# Nanobody variants against a ribonuclease P protein

The starting design is a 123-residue nanobody that sits on the ribonuclease P protein component from Eubacteriales, using all three CDR loops and part of its framework.

Target: MIFSESLKKNQDFQSVYRAADSKANRYLVLYRLDNGLSKNRIGISVSKKVGNSVVRHHMCRLIRESYRLNEKSIKPGYDLVVVVRPLAKGRSYREIESALLHLMKLQDLYQELSSENQDEKDLNRND

Starting design: EVQLLESGGGEVQPGGSLRLSCAASGFTFSNAIMSWYRQAPGKQREWVSTIYSNDTTDYAESVKGRFTISRDNAKNTLYLQMSSLRAEDTAVYYCATEIHRGGFGDQEDDDYWGQGTLVTVKP

In silico complex, binder last:
Amino acid sequence: MIFSESLKKNQDFQSVYRAADSKANRYLVLYRLDNGLSKNRIGISVSKKVGNSVVRHHMCRLIRESYRLNEKSIKPGYDLVVVVRPLAKGRSYREIESALLHLMKLQDLYQELSSENQDEKDLNRND
Amino acid sequence: EVQLLESGGGEVQPGGSLRLSCAASGFTFSNAIMSWYRQAPGKQREWVSTIYSNDTTDYAESVKGRFTISRDNAKNTLYLQMSSLRAEDTAVYYCATEIHRGGFGDQEDDDYWGQGTLVTVKP
């Protein structure tokens, strides 16, 4: 990861949860906290109810890779916690990636590199 | 220091209802991910329901539509409202929480469990 680092300490997870700024979909819950830095910090929570150690490490890898490959499209300055719900077990990389990006959009964390507002900018340009 | 104490178990007729409670201390309850598990005689412990800190809820398929998880952050208490009870719901029910450590690459969980409360649904 180029612009992000791991959220490692339990107290940092607790601070993100305390902010109570979250959205959920079928597979994931995403929490955010403005951290005042120029970087993001991301933590991933996969509980034992999702599966055994092999399943949990696999889910963590899917989330980590989804975030890493989309990192440039994520607004900086946030501590993020991704919680994996039991229905996520057995979902493909693309399903997990889609779920993560959906929540990033709902939380106003996603910024596309190619502007979807380009047509609106062109309509308003009078130079 | 984490303490979880379940109560509200007992004997009930098929189709009946019970409400389980779990009194919690030793951690910030409102931030916690709280779960119910159950273990029937001779069977492995199985997950029943989870409530997340933002009050999103999840249920095992076998109890969906019959059980409701909830909590009261002011009382540090987790609840499981059980309705339409069946003989197969007979089990010891456990309150649980997880203390999560991790980030990219590695995950470690510390599980904390109550002592359980017995629910018996008569045949």
């Amino acid at each position: 990861m180029i612009f992000s680092e791991s959220l490692k300490k339990n107290q940092d997870f607790q601070s993100v949860y305390r902010a109570a700024d979250s959205k959920a979909n079928r597979y994931l819950v995403l929490y955010r906290l403005d951290n005042g830095l120029s970087k993001n910090r991301i933590g991933i929570s996969v509980s034992k109810k999702v599966g055994n150690s092999v399943v949990r490490h696999h889910m963590c890898r899917l989330i980590r890779e989804s975030y890493r490959l989309n990192e440039k499209s994520i607004k900086p300055g946030y501590d993020l916690v991704v919680v994996v719900r039991p229905l996520a077990k057995g979902r493909s990389y693309r399903e997990i990636e889609s779920a993560l990006l959906h929540l990033m959009k709902l939380q106003d964390l996603y910024q596309e590199l190619s502007s979807e507002n380009q047509d609106e900018k062109d309509l308003n340009r009078n130079d | 220091e984490v303490q979880l104490l379940e109560s509200g178990g007992g004997e009930v007729q098929p189709g009946g209802s019970l409400r389980l409670s779990c009194a919690a201390s030793g951690f910030t309850f409102s931030n916690a991910i709280m779960s119910w598990y159950r273990q029937a005689p001779g069977k492995q412990r199985e997950w029943v329901s989870t409530i997340y800190s933002n009050d999103t809820t999840d249920y095992a398929e076998s109890v969906k539509g019959r059980f409701t998880i909830s909590r009261d952050n002011a009382k540090n208490t987790l609840y499981l409202q059980m309705s339409s009870l069946r003989a197969e719901d007979t089990a010891v029910y456990y309150c649980a929480t997880e203390i999560h450590r991790g980030g990219f690459g590695d995950q470690e969980d510390d599980d904390y469990w109550g002592q359980g409360t017995l629910v018996t649904v008569k045949p």

All structures and binding effects here are computed predictions, not measurements. Numbering is sequential along each chain.

CDR1 lies against the target helix bearing Q14, Y17 and R18. CDR2 covers the target's strands and reaches its R85, while framework W47 rests on target K49 and P86. CDR3 runs along target I44 to K48.

## E98Y

Binder E98, in CDR3, sits against target S47 and hydrogen-bonds to it. Honestly, the prediction for E98Y looks like a large step backward. No reliable pose emerges; a bulky ring probably cannot replace the carboxylate at this polar site.

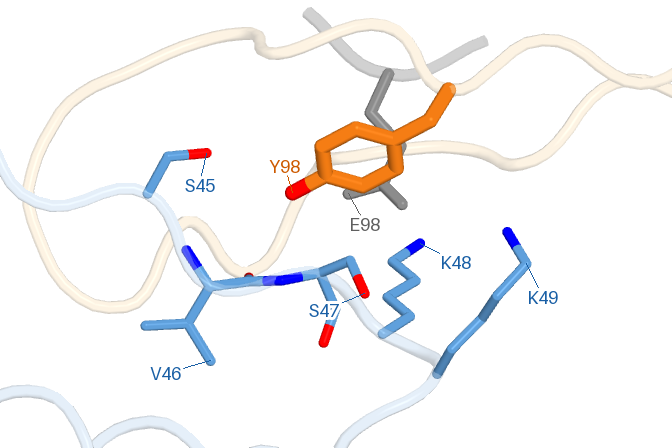
E98Y, with the old side chain gray, the new one orange and target S45 to K49 blue. Here and below, any dashes link polar atoms that lie close in one sampled model; a bond that most other predictions lack is treated as absent in the text.

## N31S

Binder N31, in CDR1, hydrogen-bonds to target Q14 and leans on Y17 and R18. With N31S, predicted affinity rises, making this mutant the current lead.

Serine gives up the Q14 bonds but stays against Y17 and R18. Binder I33 now reaches target Y17, and binder Y52 reaches K49. The smaller side chain may let the neighboring loops settle closer.

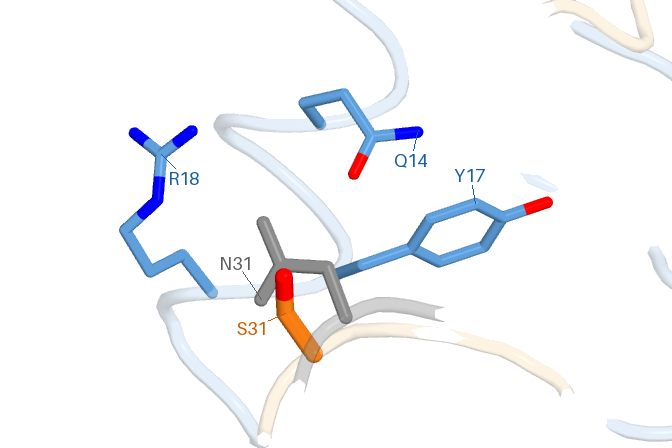
N31S beside target Q14, Y17 and R18.

## Y52R/G102I/G103A

Binder Y52, in CDR2, contacts target V29, K49 and V83. In CDR3, G102 grazes target F13, and G103 shares a backbone hydrogen bond with target I44. The computed classification is strongly affinity-reducing.

R52 keeps only the V83 packing and brings a positive charge near target R85. I102 still just grazes F13, and A103 loses the backbone bond. Repulsion and lost contacts could both contribute.

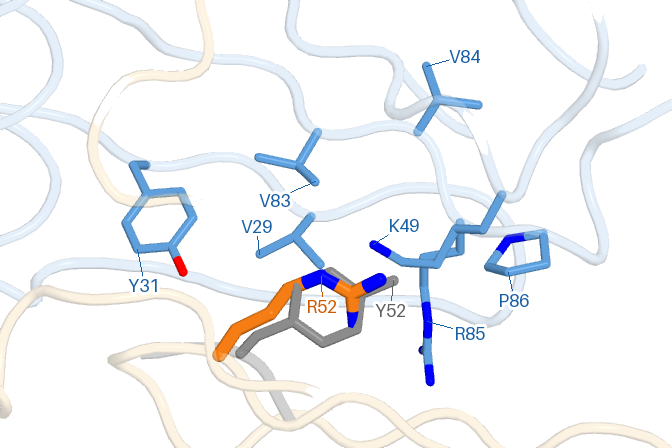
Y52R among target V29, K49, V83 and R85.

## D58W

Binder D58, in CDR2, forms a salt bridge with target R85 and rests on P86. Status of D58W: predicted affinity is greatly diminished versus the current lead. The binder cannot be placed confidently, plausibly because R85 loses its charge partner.

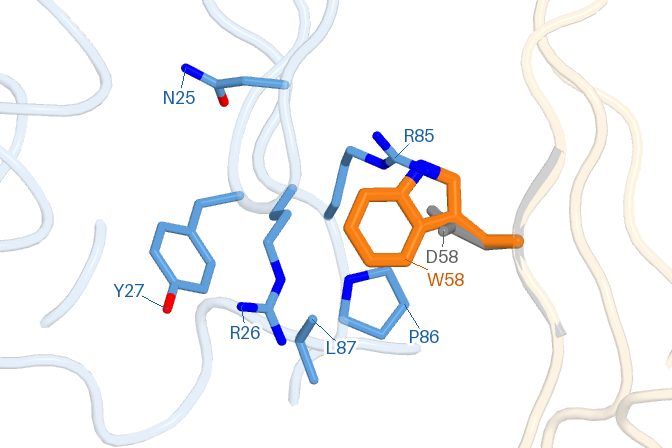
D58W laid onto the earlier pose, near target R85 and P86.

## Y52V

Binder Y52 spans target V29, K49 and V83. The binder with Y52V is expected to bind far less avidly than the current lead. It has no dependable pose. Valine is hydrophobic but short, which suggests that this patch needs the ring's reach and breadth.

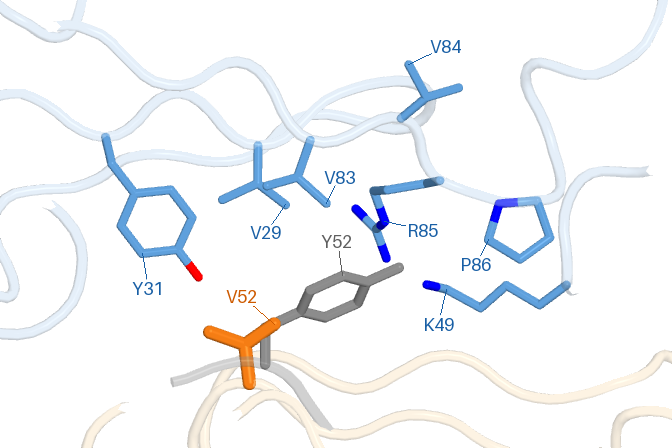
Y52V laid onto the earlier pose, near target V29, K49 and V83.

## D58S/D109N

Binder D58 pairs with target R85, while D109 in CDR3 only brushes target K48. The model reports severely impaired binding, with the placement uncertain. Both mutations remove a negative charge; the salt bridge seems the likelier loss, though this pair cannot separate them.

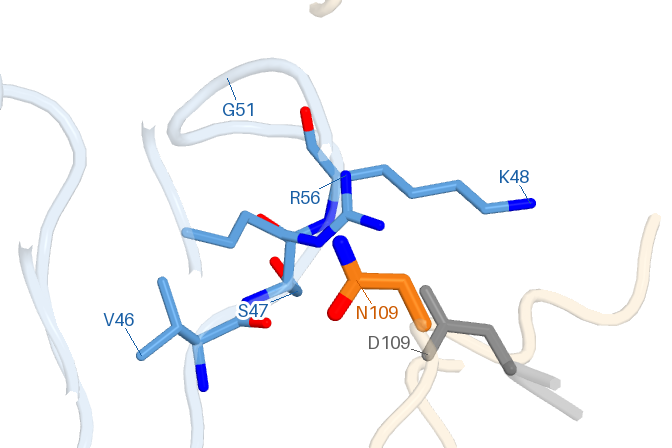
D109N laid onto the earlier pose, near target S47 and K48.

## S31N/H100F/G105F

Binder S31 lies on target Y17 and R18. In CDR3, H100 skims target N10 and G105 has no steady partner. This mutant looks like a step backward in the prediction.

F105 gains target R56 and H57, but F100 makes only glancing contacts and N31 merely brushes R18. Undoing the favorable serine may account for part of the decline.

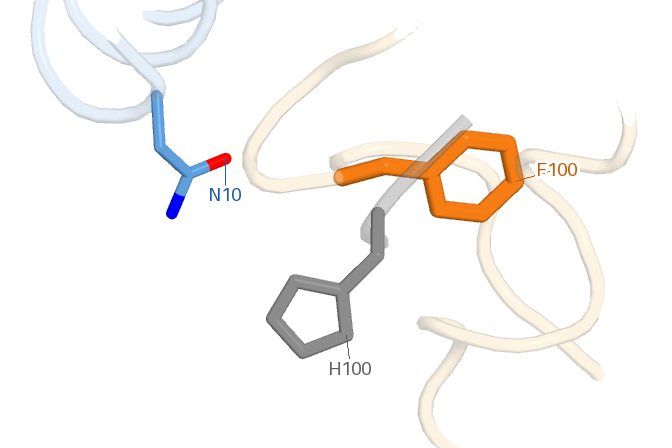
H100F beside target N10.

## D55G/H100F/R101S

Binder D55 in CDR2 and R101 in CDR3 have no lasting target contacts, and H100 skims target N10. With these mutations, modelled affinity rises, and all three join N31S in the current lead.

F100 settles on N10, S101 meets target F13 and S45, and G55 remains free. Shedding an unengaged arginine may help CDR3 approach this basic protein, but no mutation can take sole credit.

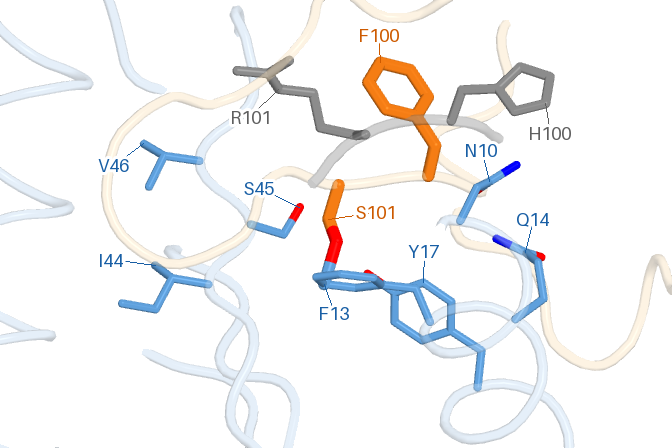
H100F/R101S near target N10, F13 and S45.

## T56Y/Q107M

Binder T56, in CDR2, lightly touches target A24 and R85; Q107, in CDR3, grazes target I44. The pair is predicted to be affinity-reducing.

Y56 hydrogen-bonds to the A24 backbone and lies against target N25 and R85, while M107 meets target S45 and V46. However, binder T28 and S31 lose target R18 and Y17, respectively. The larger side chains may gain their contacts at CDR1's expense.

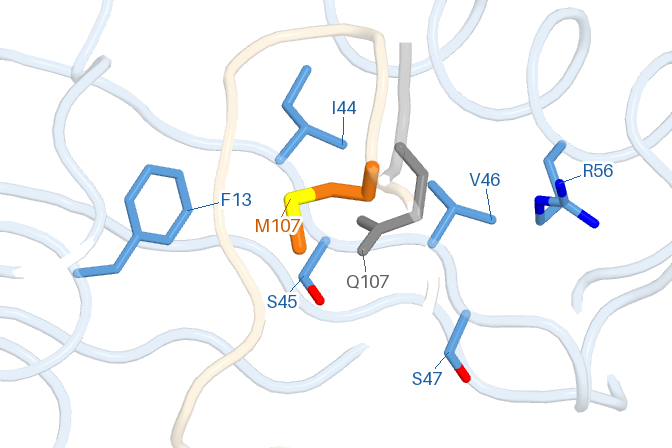
Q107M near target I44, S45 and V46.

## S53H/E98D

Binder S53, in CDR2, hydrogen-bonds to target Y31. Binder E98 bonds to target S47 and, in the current lead, forms a salt bridge with K49. Computed affinity is sharply diminished versus that lead.

H53 keeps the Y31 bond, and D98 keeps the salt bridge but loses the S47 bond. Binder Y52 also slips off K49. Aspartate may be too short, or histidine may crowd CDR2.

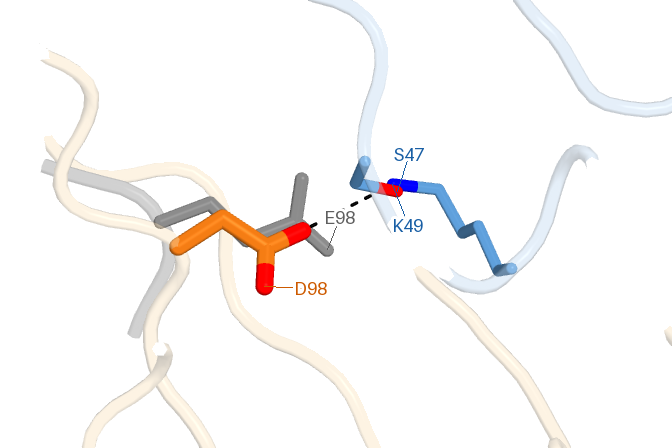
E98D beside target S47 and K49.

## Y52E/Q107W/D109Y

Binder Y52 rests on target V29 and K49, whereas Q107 grazes target I44 and D109 has no stable contact. This mutant is expected to bind much less avidly than the current lead. No trustworthy pose results. Losing the ring at 52 could be enough, as Y52V suggests.

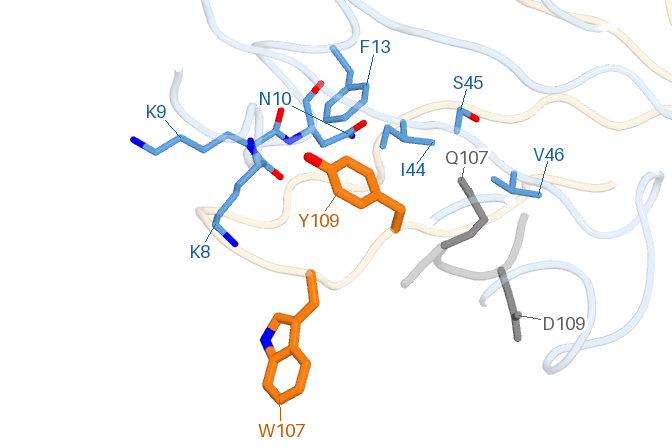
Q107W/D109Y laid onto the earlier pose, near target F13, I44 and S45.

## I33L/D58K/I99L

Binder I33, in CDR1, contacts target Y17 and V83, D58 pairs with target R85, and the backbone of I99 in CDR3 bonds to target Q14. Model output is heavily impaired binding, without a settled pose. Lysine probably repels R85, though the leucines may also matter.

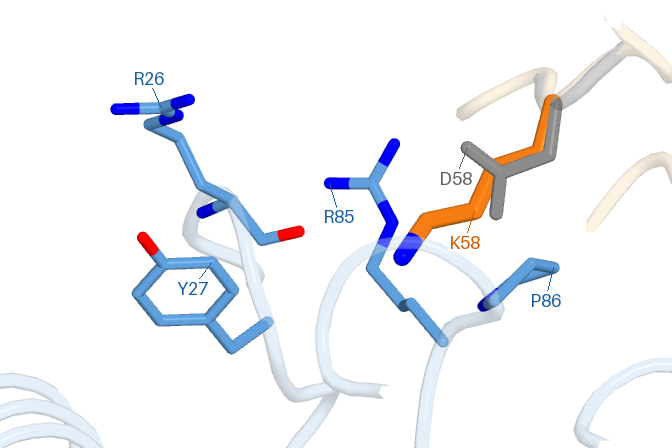
D58K laid onto the earlier pose, near target R26, R85 and P86.

## E98V/I99L/G105W

Binder E98 holds target S47 and K49, I99 bonds to target Q14, and G105 brushes target C60. Honestly, this looks like a large predicted setback. The pose is unresolved. Valine offers neither hydrogen bond nor salt bridge, a likely cost that is not isolated here.

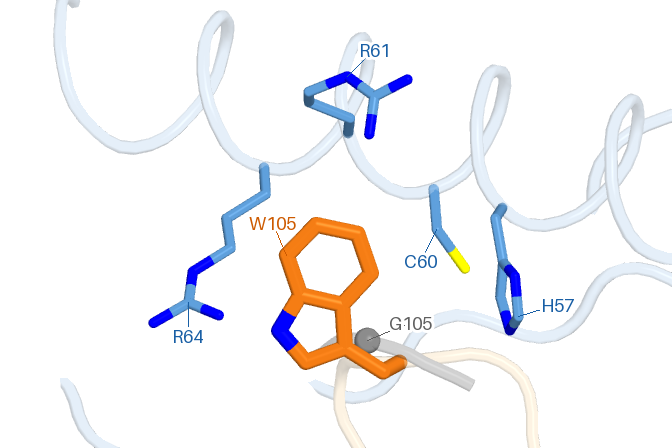
G105W near target H57, C60 and R64.

## T56I/F100H

Binder T56 skims target A24 and R85, and F100 lies on target N10. With T56I/F100H, predicted affinity rises, and this mutant becomes the current lead.

I56 still only skims its neighbors. The restored H100 bonds to N10 through its backbone, nestles against target F13 and Y17, and hydrogen-bonds to Y17. Histidine had little contact before D55G and R101S arrived, so its value may depend on the surrounding loop. A contribution from I56 remains possible.

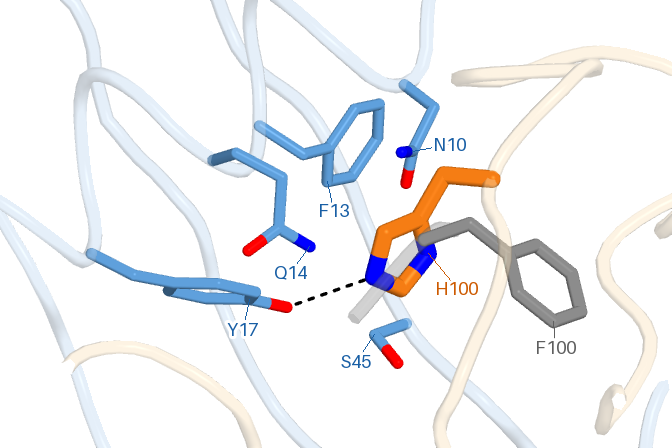
F100H among target N10, F13 and Y17.

## H100F/Q107L/D109P

Binder H100 engages target N10, F13 and Y17. Binder Q107 grazes target V46 and C60, and D109 grazes target S45 and V46. The computed classification is affinity-reducing.

F100 retains N10 and F13 but loses Y17, and neither L107 nor P109 makes steady contact. The missing hydrogen bonds or a proline-stiffened loop could be responsible.

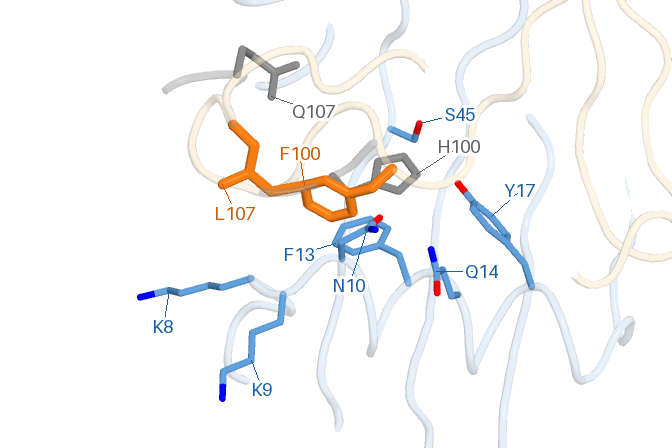
H100F/Q107L near target N10, F13 and Y17.

## N31S/D55G/T56I/R101S

The best design overall carries these four mutations. It is predicted to bind far better than the start, with a confidently modelled interface.

Final design: EVQLLESGGGEVQPGGSLRLSCAASGFTFSSAIMSWYRQAPGKQREWVSTIYSNGITDYAESVKGRFTISRDNAKNTLYLQMSSLRAEDTAVYYCATEIHSGGFGDQEDDDYWGQGTLVTVKP

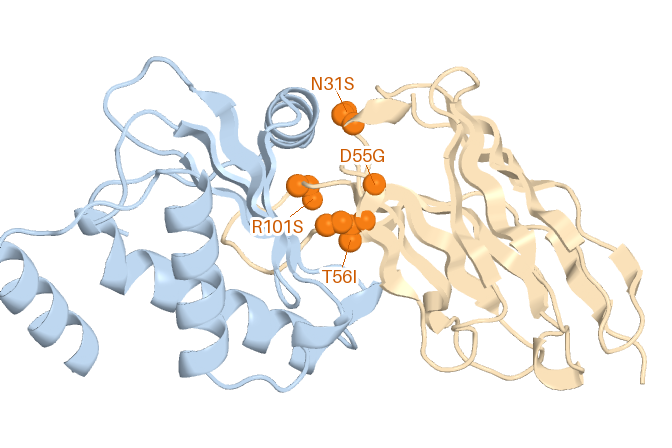
The final complex, with the target pale blue, the binder pale orange and side chains that differ from the start as orange spheres.

The predictions favor three binder anchors: aromatic Y52 across target V29, K49 and V83, acidic D58 against target R85, and the longer acid E98 reaching target S45, S47 and K49. Every mutant altering one of them fares far worse.

Around these, they favor a small serine at 31 against the target helix and, in combination, G55, I56, S101 and a hydrogen-bonding histidine at 100. Binder W47 and F104 supply broad packing but are never varied. The models argue against positive charge near target R85, and no mutant with a large hydrophobic residue at 105 or 107 improves predicted binding, even when it adds contacts.